# Mutational analysis of a minibinder against a lactoylglutathione lyase family protein

The target was a lactoylglutathione lyase family protein from Actinomycetes.

Target sequence: MCLVISTARGPSPGCLDGGPHPAVPAAREQRMVLQRLEVGLVSTDGGLAEFYAKVLELELLPPLAAGPGVVHRAQGAGNTIKVMVPGNAPEIAEPVWPFFAATGLRYLTVHTSDLDGVITRATALGGRVKHGPISLSPSVRMAVLLDPDGNVLEVVAQTP

Starting binder sequence: MEEIRRRIKFLETLFNILYPIERKIQKYYNYLRRKRKALGKKGKSDPEINRTIAILAPILDKLFPILYTIMKAIEFLSAKLQALEAAAQ

This is the structural model for those sequences.
Amino acid sequence: MCLVISTARGPSPGCLDGGPHPAVPAAREQRMVLQRLEVGLVSTDGGLAEFYAKVLELELLPPLAAGPGVVHRAQGAGNTIKVMVPGNAPEIAEPVWPFFAATGLRYLTVHTSDLDGVITRATALGGRVKHGPISLSPSVRMAVLLDPDGNVLEVVAQTP
Amino acid sequence: MEEIRRRIKFLETLFNILYPIERKIQKYYNYLRRKRKALGKKGKSDPEINRTIAILAPILDKLFPILYTIMKAIEFLSAKLQALEAAAQ
Repeated sequence: MCLVISTARGPSPGCLDGGPHPAVPAAREQRMVLQRLEVGLVSTDGGLAEFYAKVLELELLPPLAAGPGVVHRAQGAGNTIKVMVPGNAPEIAEPVWPFFAATGLRYLTVHTSDLDGVITRATALGGRVKHGPISLSPSVRMAVLLDPDGNVLEVVAQTP
Repeated sequence: MEEIRRRIKFLETLFNILYPIERKIQKYYNYLRRKRKALGKKGKSDPEINRTIAILAPILDKLFPILYTIMKAIEFLSAKLQALEAAAQ
């Protein structure tokens, strides 16, 4: 557009609109409103955070006091899994099966370069394989796991 | 693209046949498990409830992988279709 037909606004400023960023808002790199997203789980056992930290090779941060409870965090690759252990033991929910038969936050999906390693570490640490591994295509494998609390973890690996 | 749309429609049809069956079996299974739990709190058991649960559990265990795989196949093909449509403009 800049080499467009000199706009009436003046050719010099028109080049400014075509400078390092494209002139149109859609052509500029968009400033993201979202800075960070965290996933929160509630558990009776802070060891659930250790499960995710070891299975997904995340950093287990020091616990945080949260009133009468504690929040554990497993963090890495721009992601955080938070496990809140309330001071008063929460009710243990019985999950609906299949997990897609009820609304809500029902599963996590993680992408990994090491599906077999994730499965091995999960099963050694109290998780279970609910389904798979399966191949969706020659380059995509996945499995459905349960963490020790029975939360659903979809694990996806794509080979180059 | 037309082949991908046809495969999606076939998979959706299959899902729509199987999923209501799974829902009915799962609801009955959940009901029986609640009854077994209530009896267990009273120190009781019902052999007929236990036997029926043992029959239904493996059926549900087989239905989940089938339904899940159909659902993921639809998701995969839908994403592929969107990518092809974007590339075609």

All structures and binding outcomes described here were predicted by computation, and none was measured.

(1) Mutation of binder phenylalanine 15 to methionine, in helix 1, was predicted to impair binding relative to the starting design, which remained the reference (the best design so far). Phe15 had rested against target Phe100, whereas methionine found no stable partner, suggesting that the flexible chain was a poor substitute for the ring. Binder Arg23 also lost its hydrogen bond to the backbone of target Trp97.

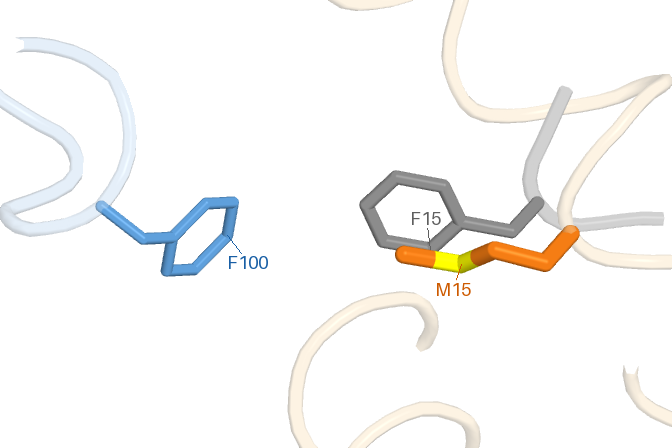
Phenylalanine 15 to methionine near target Phe100, with the old side chain in gray, the new one in orange and target residues in blue. Each close-up shows one of several predicted models, with close polar atoms joined by dashes; some don't hold up in repeat predictions, and the text doesn't count them.

(2) Changing glutamate 22 to proline in binder helix 1 reduced predicted binding. Contact with target Pro98 disappeared and the binder shifted. Although binder Asp61 gained a salt bridge to target Lys130 and binder Tyr68 reached target Phe100, binder Arg23 lost its hydrogen bond and binder Phe64 left target Trp97 and Phe99. Proline may have compounded the lost contact by distorting the helix.

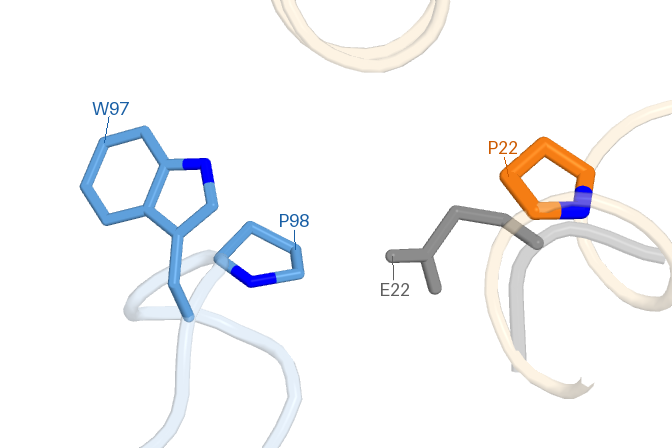
Glutamate 22 to proline, with target Trp97 and Pro98.

(3) A binder mutant combining glutamine 26 to leucine (helix 1) and tyrosine 68 to tryptophan (helix 2) had reduced predicted binding. Leu26 still lay against target Trp97, and Trp68 still met target Phe99, His131, Val144 and Glu154. However, the hydrogen bonds from binder Tyr68 to target Glu154 and from binder Arg23 to target Trp97 were gone. Packing alone seemed insufficient, although neither mutation could be blamed individually.

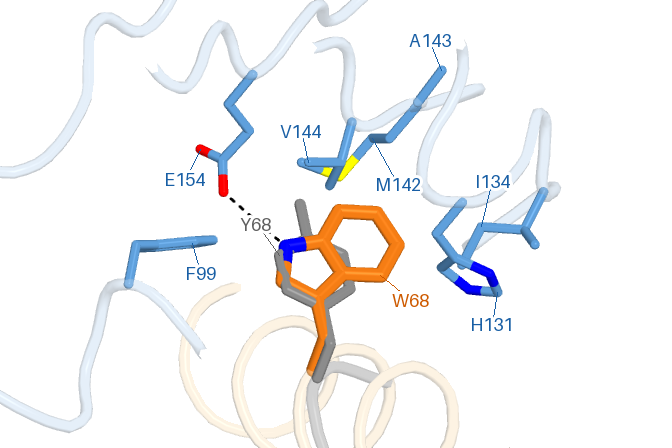
Tyrosine 68 to tryptophan, with target residues including Phe99, His131, Val144 and Glu154.

(4) Mutation of arginine 33 to leucine in binder helix 1 was predicted to be tolerated. Arg33 had only grazed target Glu94, and leucine made no persistent contact, so there was probably little to lose. With no clear gain, the mutation was not retained.

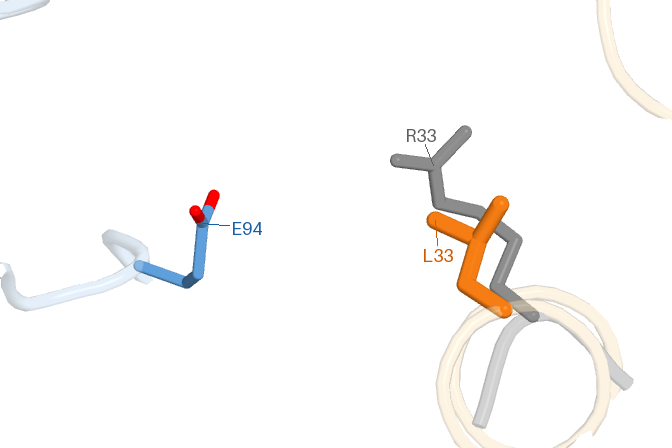
Arginine 33 to leucine, beside target Glu94.

(5) Changing arginine 23 to lysine in binder helix 1 was predicted to be damaging. Arginine had donated a hydrogen bond to the target Trp97 backbone and leaned on target Ala101; lysine maintained neither interaction. Because both residues are positive, the reach and hydrogen-bonding geometry of the guanidinium group appeared to matter beyond its charge.

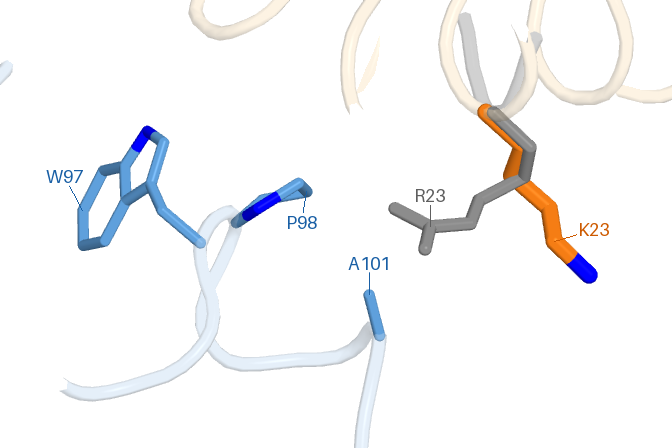
Arginine 23 to lysine, with target Trp97, Pro98 and Ala101.

(6) Mutation of lysine 72 to asparagine in binder helix 2 was predicted to impair binding severely. Lysine had laid its hydrocarbon stem against target Leu136 and Met142 and formed a salt bridge with target Glu154. Short, neutral asparagine was presumably suited to neither role, but the mutant could not be placed reliably on the target, leaving its contacts unknown.

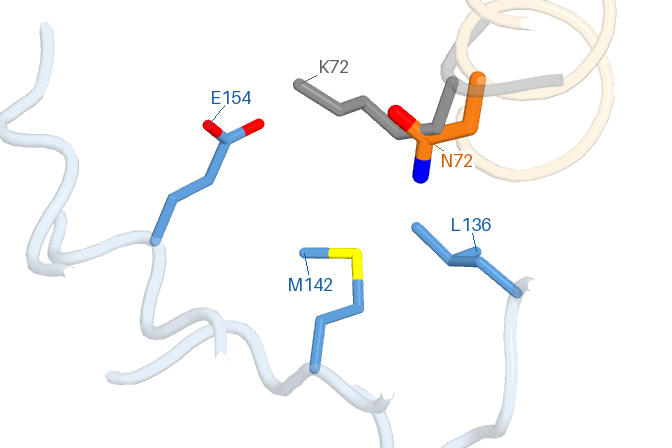
Lysine 72 to asparagine, with target Leu136, Met142 and Glu154.

(7) Together, tyrosine 68 to methionine and threonine 69 to serine in binder helix 2 reduced predicted binding. In the reference, Tyr68 had combined broad packing with a hydrogen bond to target Glu154, while Thr69 had hydrogen-bonded to target His131. Removal of the phenolic ring was a plausible cause, but the mutant's binding mode was uncertain and the mutations were not tested separately.

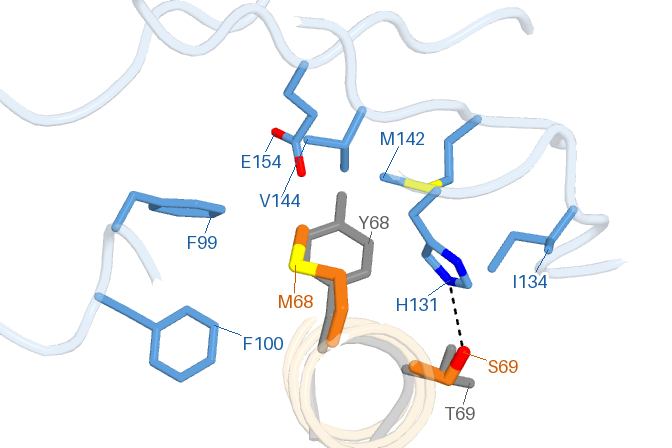
Tyrosine 68 to methionine and threonine 69 to serine, near target Phe99, His131 and Glu154.

(8) At the same binder positions, tyrosine 68 to leucine with threonine 69 to leucine was predicted to be damaging. Leu68 stayed against target Phe99, His131 and Val144, Leu69 met target Ile134, and binder Leu67 settled against target Phe100. These nonpolar contacts apparently did not compensate for the lost hydrogen bonds to target Glu154 and His131, which leucine side chains cannot form.

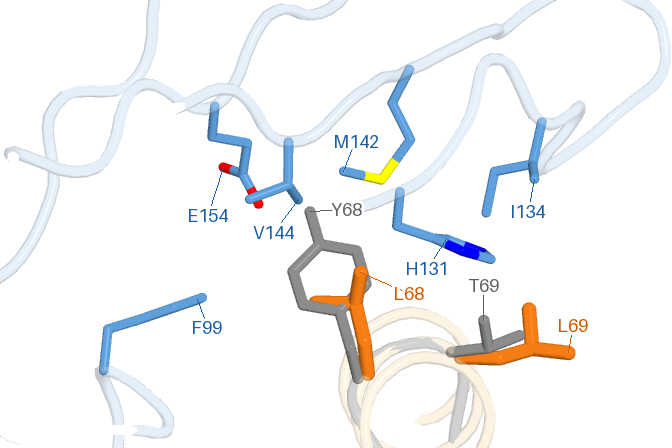
Tyrosine 68 to leucine and threonine 69 to leucine, near target Phe99, His131, Ile134 and Glu154.

(9) With glutamate 22 to arginine in binder helix 1, predicted binding was reduced. Arg22 preserved the contact with target Pro98, but neighboring binder Arg23 lost its hold on both the Trp97 backbone and Ala101 of the target. A second bulky, positive side chain may have displaced it.

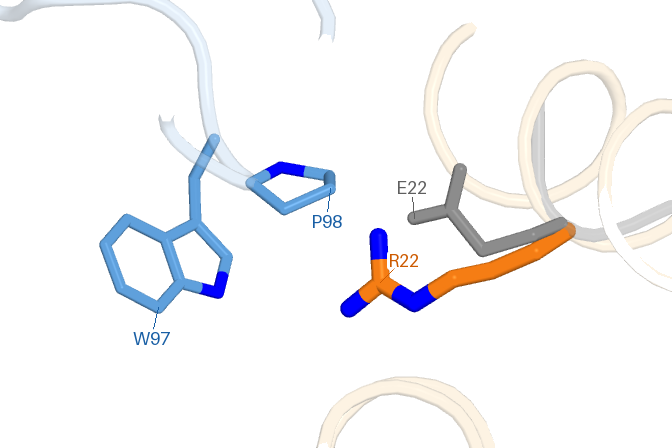
Glutamate 22 to arginine, with target Trp97 and Pro98.

(10) Pairing glutamate 22 to arginine with leucine 67 to methionine, in binder helix 2, was predicted to impair binding. Arg22 only brushed target Pro98 and Phe100, and Met67 lost leucine's marginal contact with the latter. The binder moved, bringing its Thr69 and Phe76 onto target Ile134 and Val140, respectively. Binder Tyr19 left target Phe100 and binder Arg23 again disengaged, suggesting that gains along helix 2 did not offset losses along helix 1.

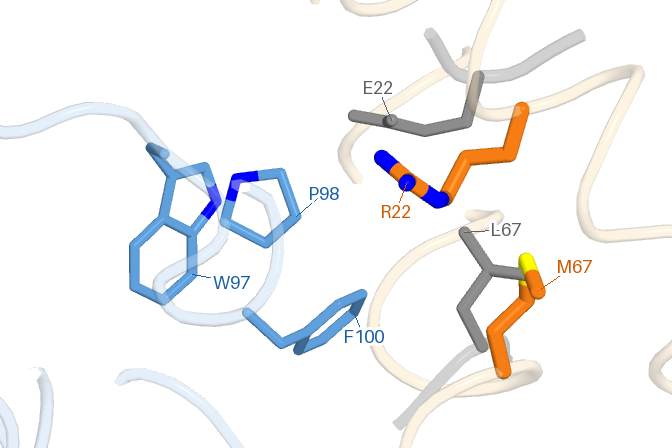
Glutamate 22 to arginine and leucine 67 to methionine, with target Trp97, Pro98 and Phe100.

(11) Mutation of tyrosine 19 to histidine in binder helix 1 was predicted to be damaging. Tyrosine had sat against target Phe100, which histidine scarcely reached. The smaller, more polar ring probably covered this hydrophobic side chain less effectively.

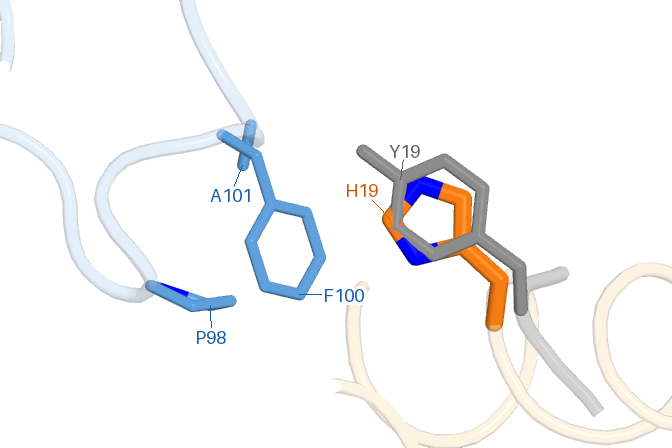
Tyrosine 19 to histidine, with target Pro98, Phe100 and Ala101.

(12) Changing binder lysine 72 to leucine reduced predicted binding. Leucine retained contact with target Met142 but lost target Leu136 and the salt bridge to target Glu154. Packing also lapsed between binder Tyr68 and target Glu154, and between binder Phe76 and target Ser137. A shorter, branched hydrocarbon thus seemed to fill only part of lysine's role.

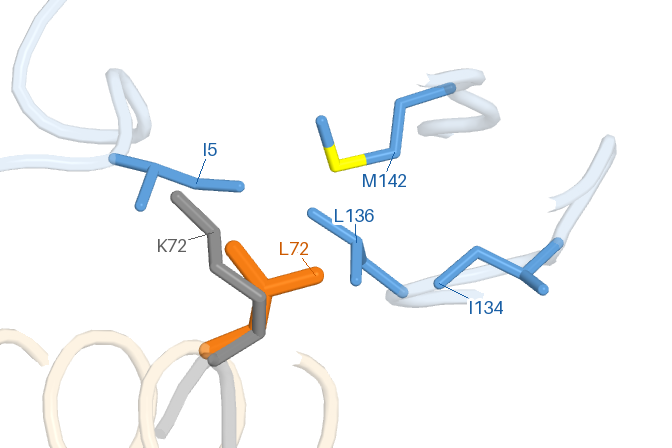
Lysine 72 to leucine, with the old binder overlaid on the new pose near target Ile5, Ile134, Leu136 and Met142.

(13) Mutation of binder glutamate 22 to alanine was predicted to impair binding. Alanine made no lasting contact with target Pro98, and binder Arg23 released target Trp97 and Ala101, although binder Gln26 picked up target Pro98 and a hydrogen bond to the target Trp97 backbone. Every replacement of Glu22 had disturbed Arg23, suggesting that the glutamate helped orient its neighbor.

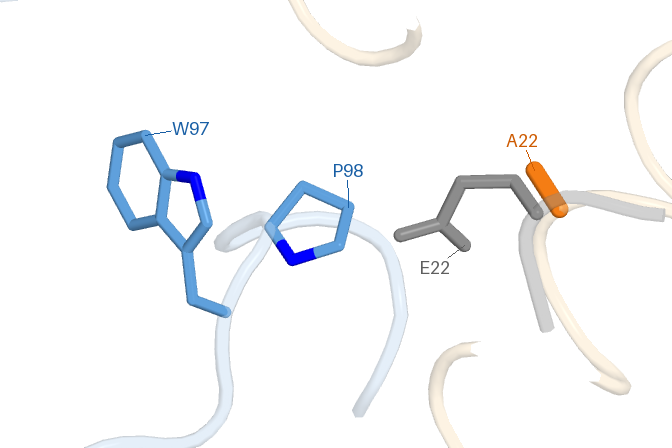
Glutamate 22 to alanine, with target Trp97 and Pro98.

(14) For binder lysine 72 to methionine, predicted binding was reduced. Methionine preserved the packing against target Leu136 and Met142, so the salt bridge to target Glu154 was the only evident loss. This mutant gave the clearest indication that the positive charge mattered. Retained nonpolar contact may explain why methionine and leucine fared less badly than asparagine.

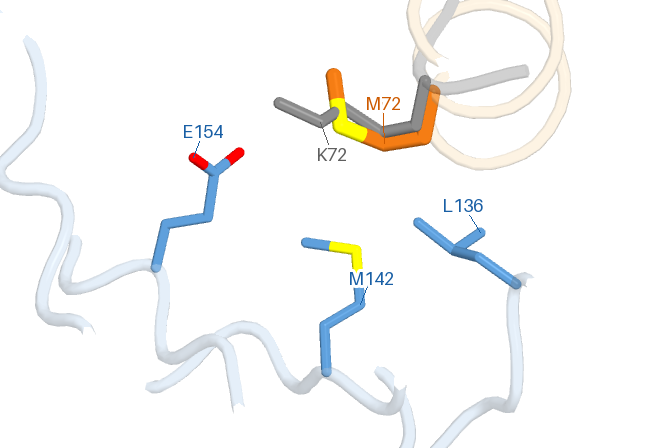
Lysine 72 to methionine, with target Leu136, Met142 and Glu154.

(15) Changing binder glutamine 26 to alanine left predicted binding essentially unchanged, and the starting design remained the reference. Alanine only skimmed target Trp97 and Pro98. The binder shifted, losing its Arg23 hydrogen bond and the contact of its Phe64 with target Lys130. In possible compensation, binder Asn30 met target Val96 and hydrogen-bonded to the target Trp97 backbone, while binder Arg33 bonded to the target Pro95 backbone.

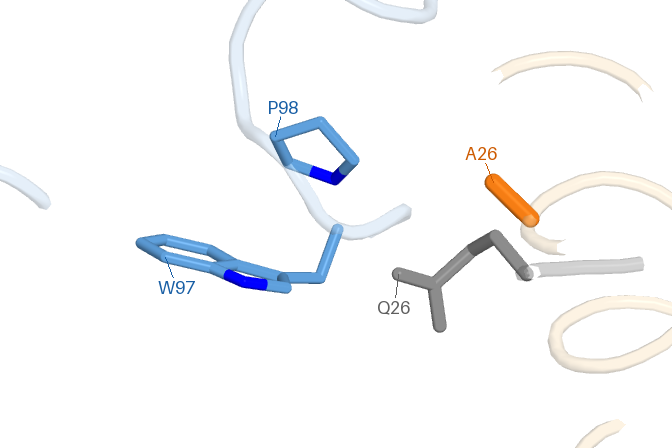
Glutamine 26 to alanine, with target Trp97 and Pro98.

(16) Mutation of alanine 73 to phenylalanine in binder helix 2 was predicted to be advantageous, and this mutant became the reference. Alanine had made no sustained contact, whereas the new ring reached target Leu136, as did binder Phe76. The gain probably came from covering this hydrophobic strand residue without sacrificing an existing interaction.

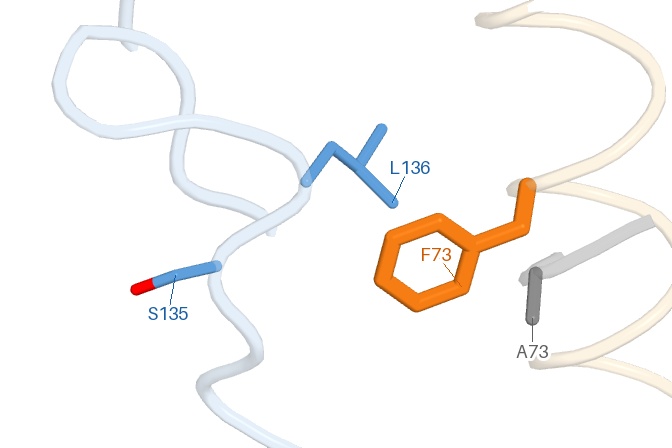
Alanine 73 to phenylalanine, with target Ser135 and Leu136.

(17) In the binder carrying Phe73, threonine 69 to aspartate was predicted to improve binding and was carried forward. Both side chains hydrogen-bonded to target His131, and the only other change was lost packing between binder Tyr68 and target Met142. A carboxylate may be a stronger partner for histidine than a hydroxyl, but the contacts alone did not explain the gain.

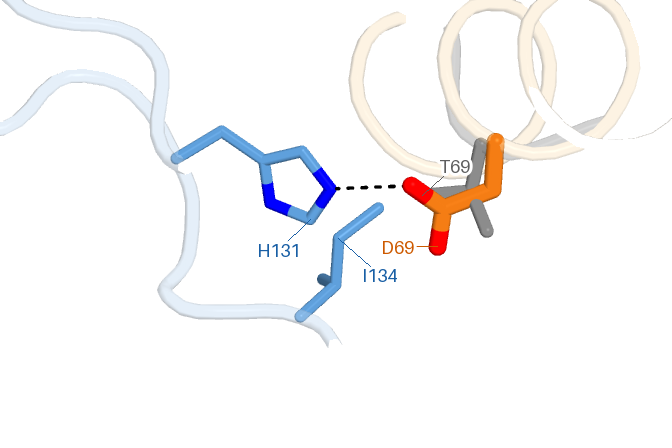
Threonine 69 to aspartate, with target His131 and Ile134.

(18) Adding glutamine 26 to histidine (helix 1) and proline 65 to glycine (helix 2) to the binder carrying Asp69 and Phe73 improved predicted binding, and both were kept. His26 stayed against target Trp97 and added a hydrogen bond to its backbone. Where Pro65 had rested on target His131, Gly65 hydrogen-bonded to it through the main chain. Binder Asp61 gained a salt bridge to target Lys130, and binder Phe64 and Leu67 gained packing against target His131 and Phe100, respectively. Removing proline may have let helix 2 sit closer, but the contributions of the two mutations were not separated.

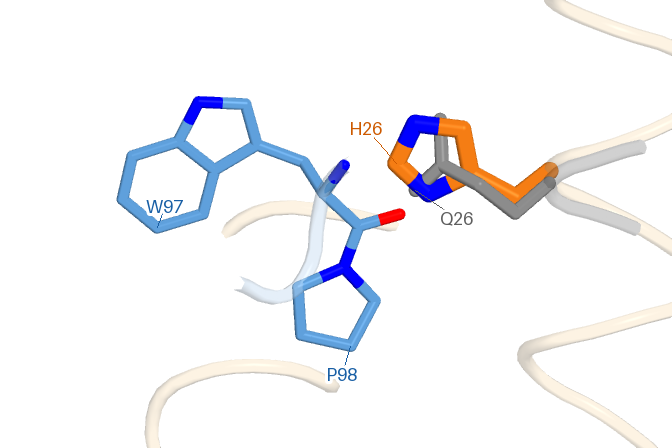
Glutamine 26 to histidine, with target Trp97 and Pro98.

The best design was mutant 18, which carried glutamine 26 to histidine, proline 65 to glycine, threonine 69 to aspartate and alanine 73 to phenylalanine. Its predicted binding was greatly improved over the starting design, and its interface was modelled with confidence.

Final binder sequence: MEEIRRRIKFLETLFNILYPIERKIHKYYNYLRRKRKALGKKGKSDPEINRTIAILAPILDKLFGILYDIMKFIEFLSAKLQALEAAAQ

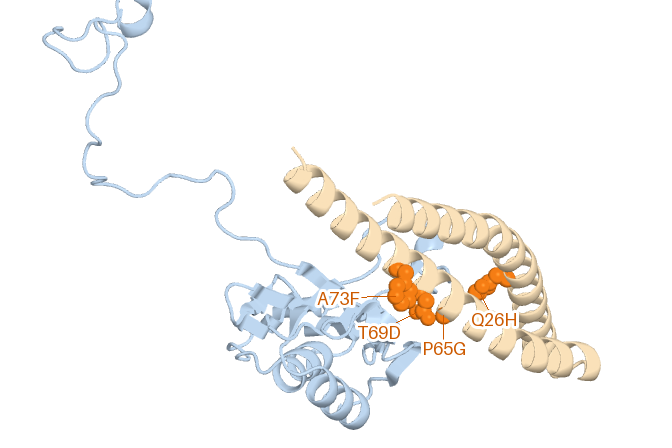
The final complex, with the target in pale blue, the binder in pale orange and side chains differing from the start as orange spheres.

Overall, the predictions favored a binder that covered two target surfaces. On the first, from target Trp97 to Ala101, they favored the binder's aromatic Phe15 and Tyr19, although Phe15 was not a steady contact in the final complex. Binder Phe64, Leu67 and Met71 added nonpolar cover around target Phe100. The target Trp97 backbone took hydrogen bonds from binder Arg23 and His26, and glutamate was preferred at binder position 22.

On the second surface, the target strands, the predictions favored binder Tyr68 and Lys72, each combining packing with a polar link to target Glu154. They also favored binder Asp69 facing target His131, a large hydrophobic ring at binder position 73 over target Leu136, and binder Gly65 when introduced with His26. They disfavored proline or a positive charge at binder position 22, shortening Arg23, neutralizing Lys72, and combinations that traded the Tyr68 hydrogen bond for nonpolar contact alone.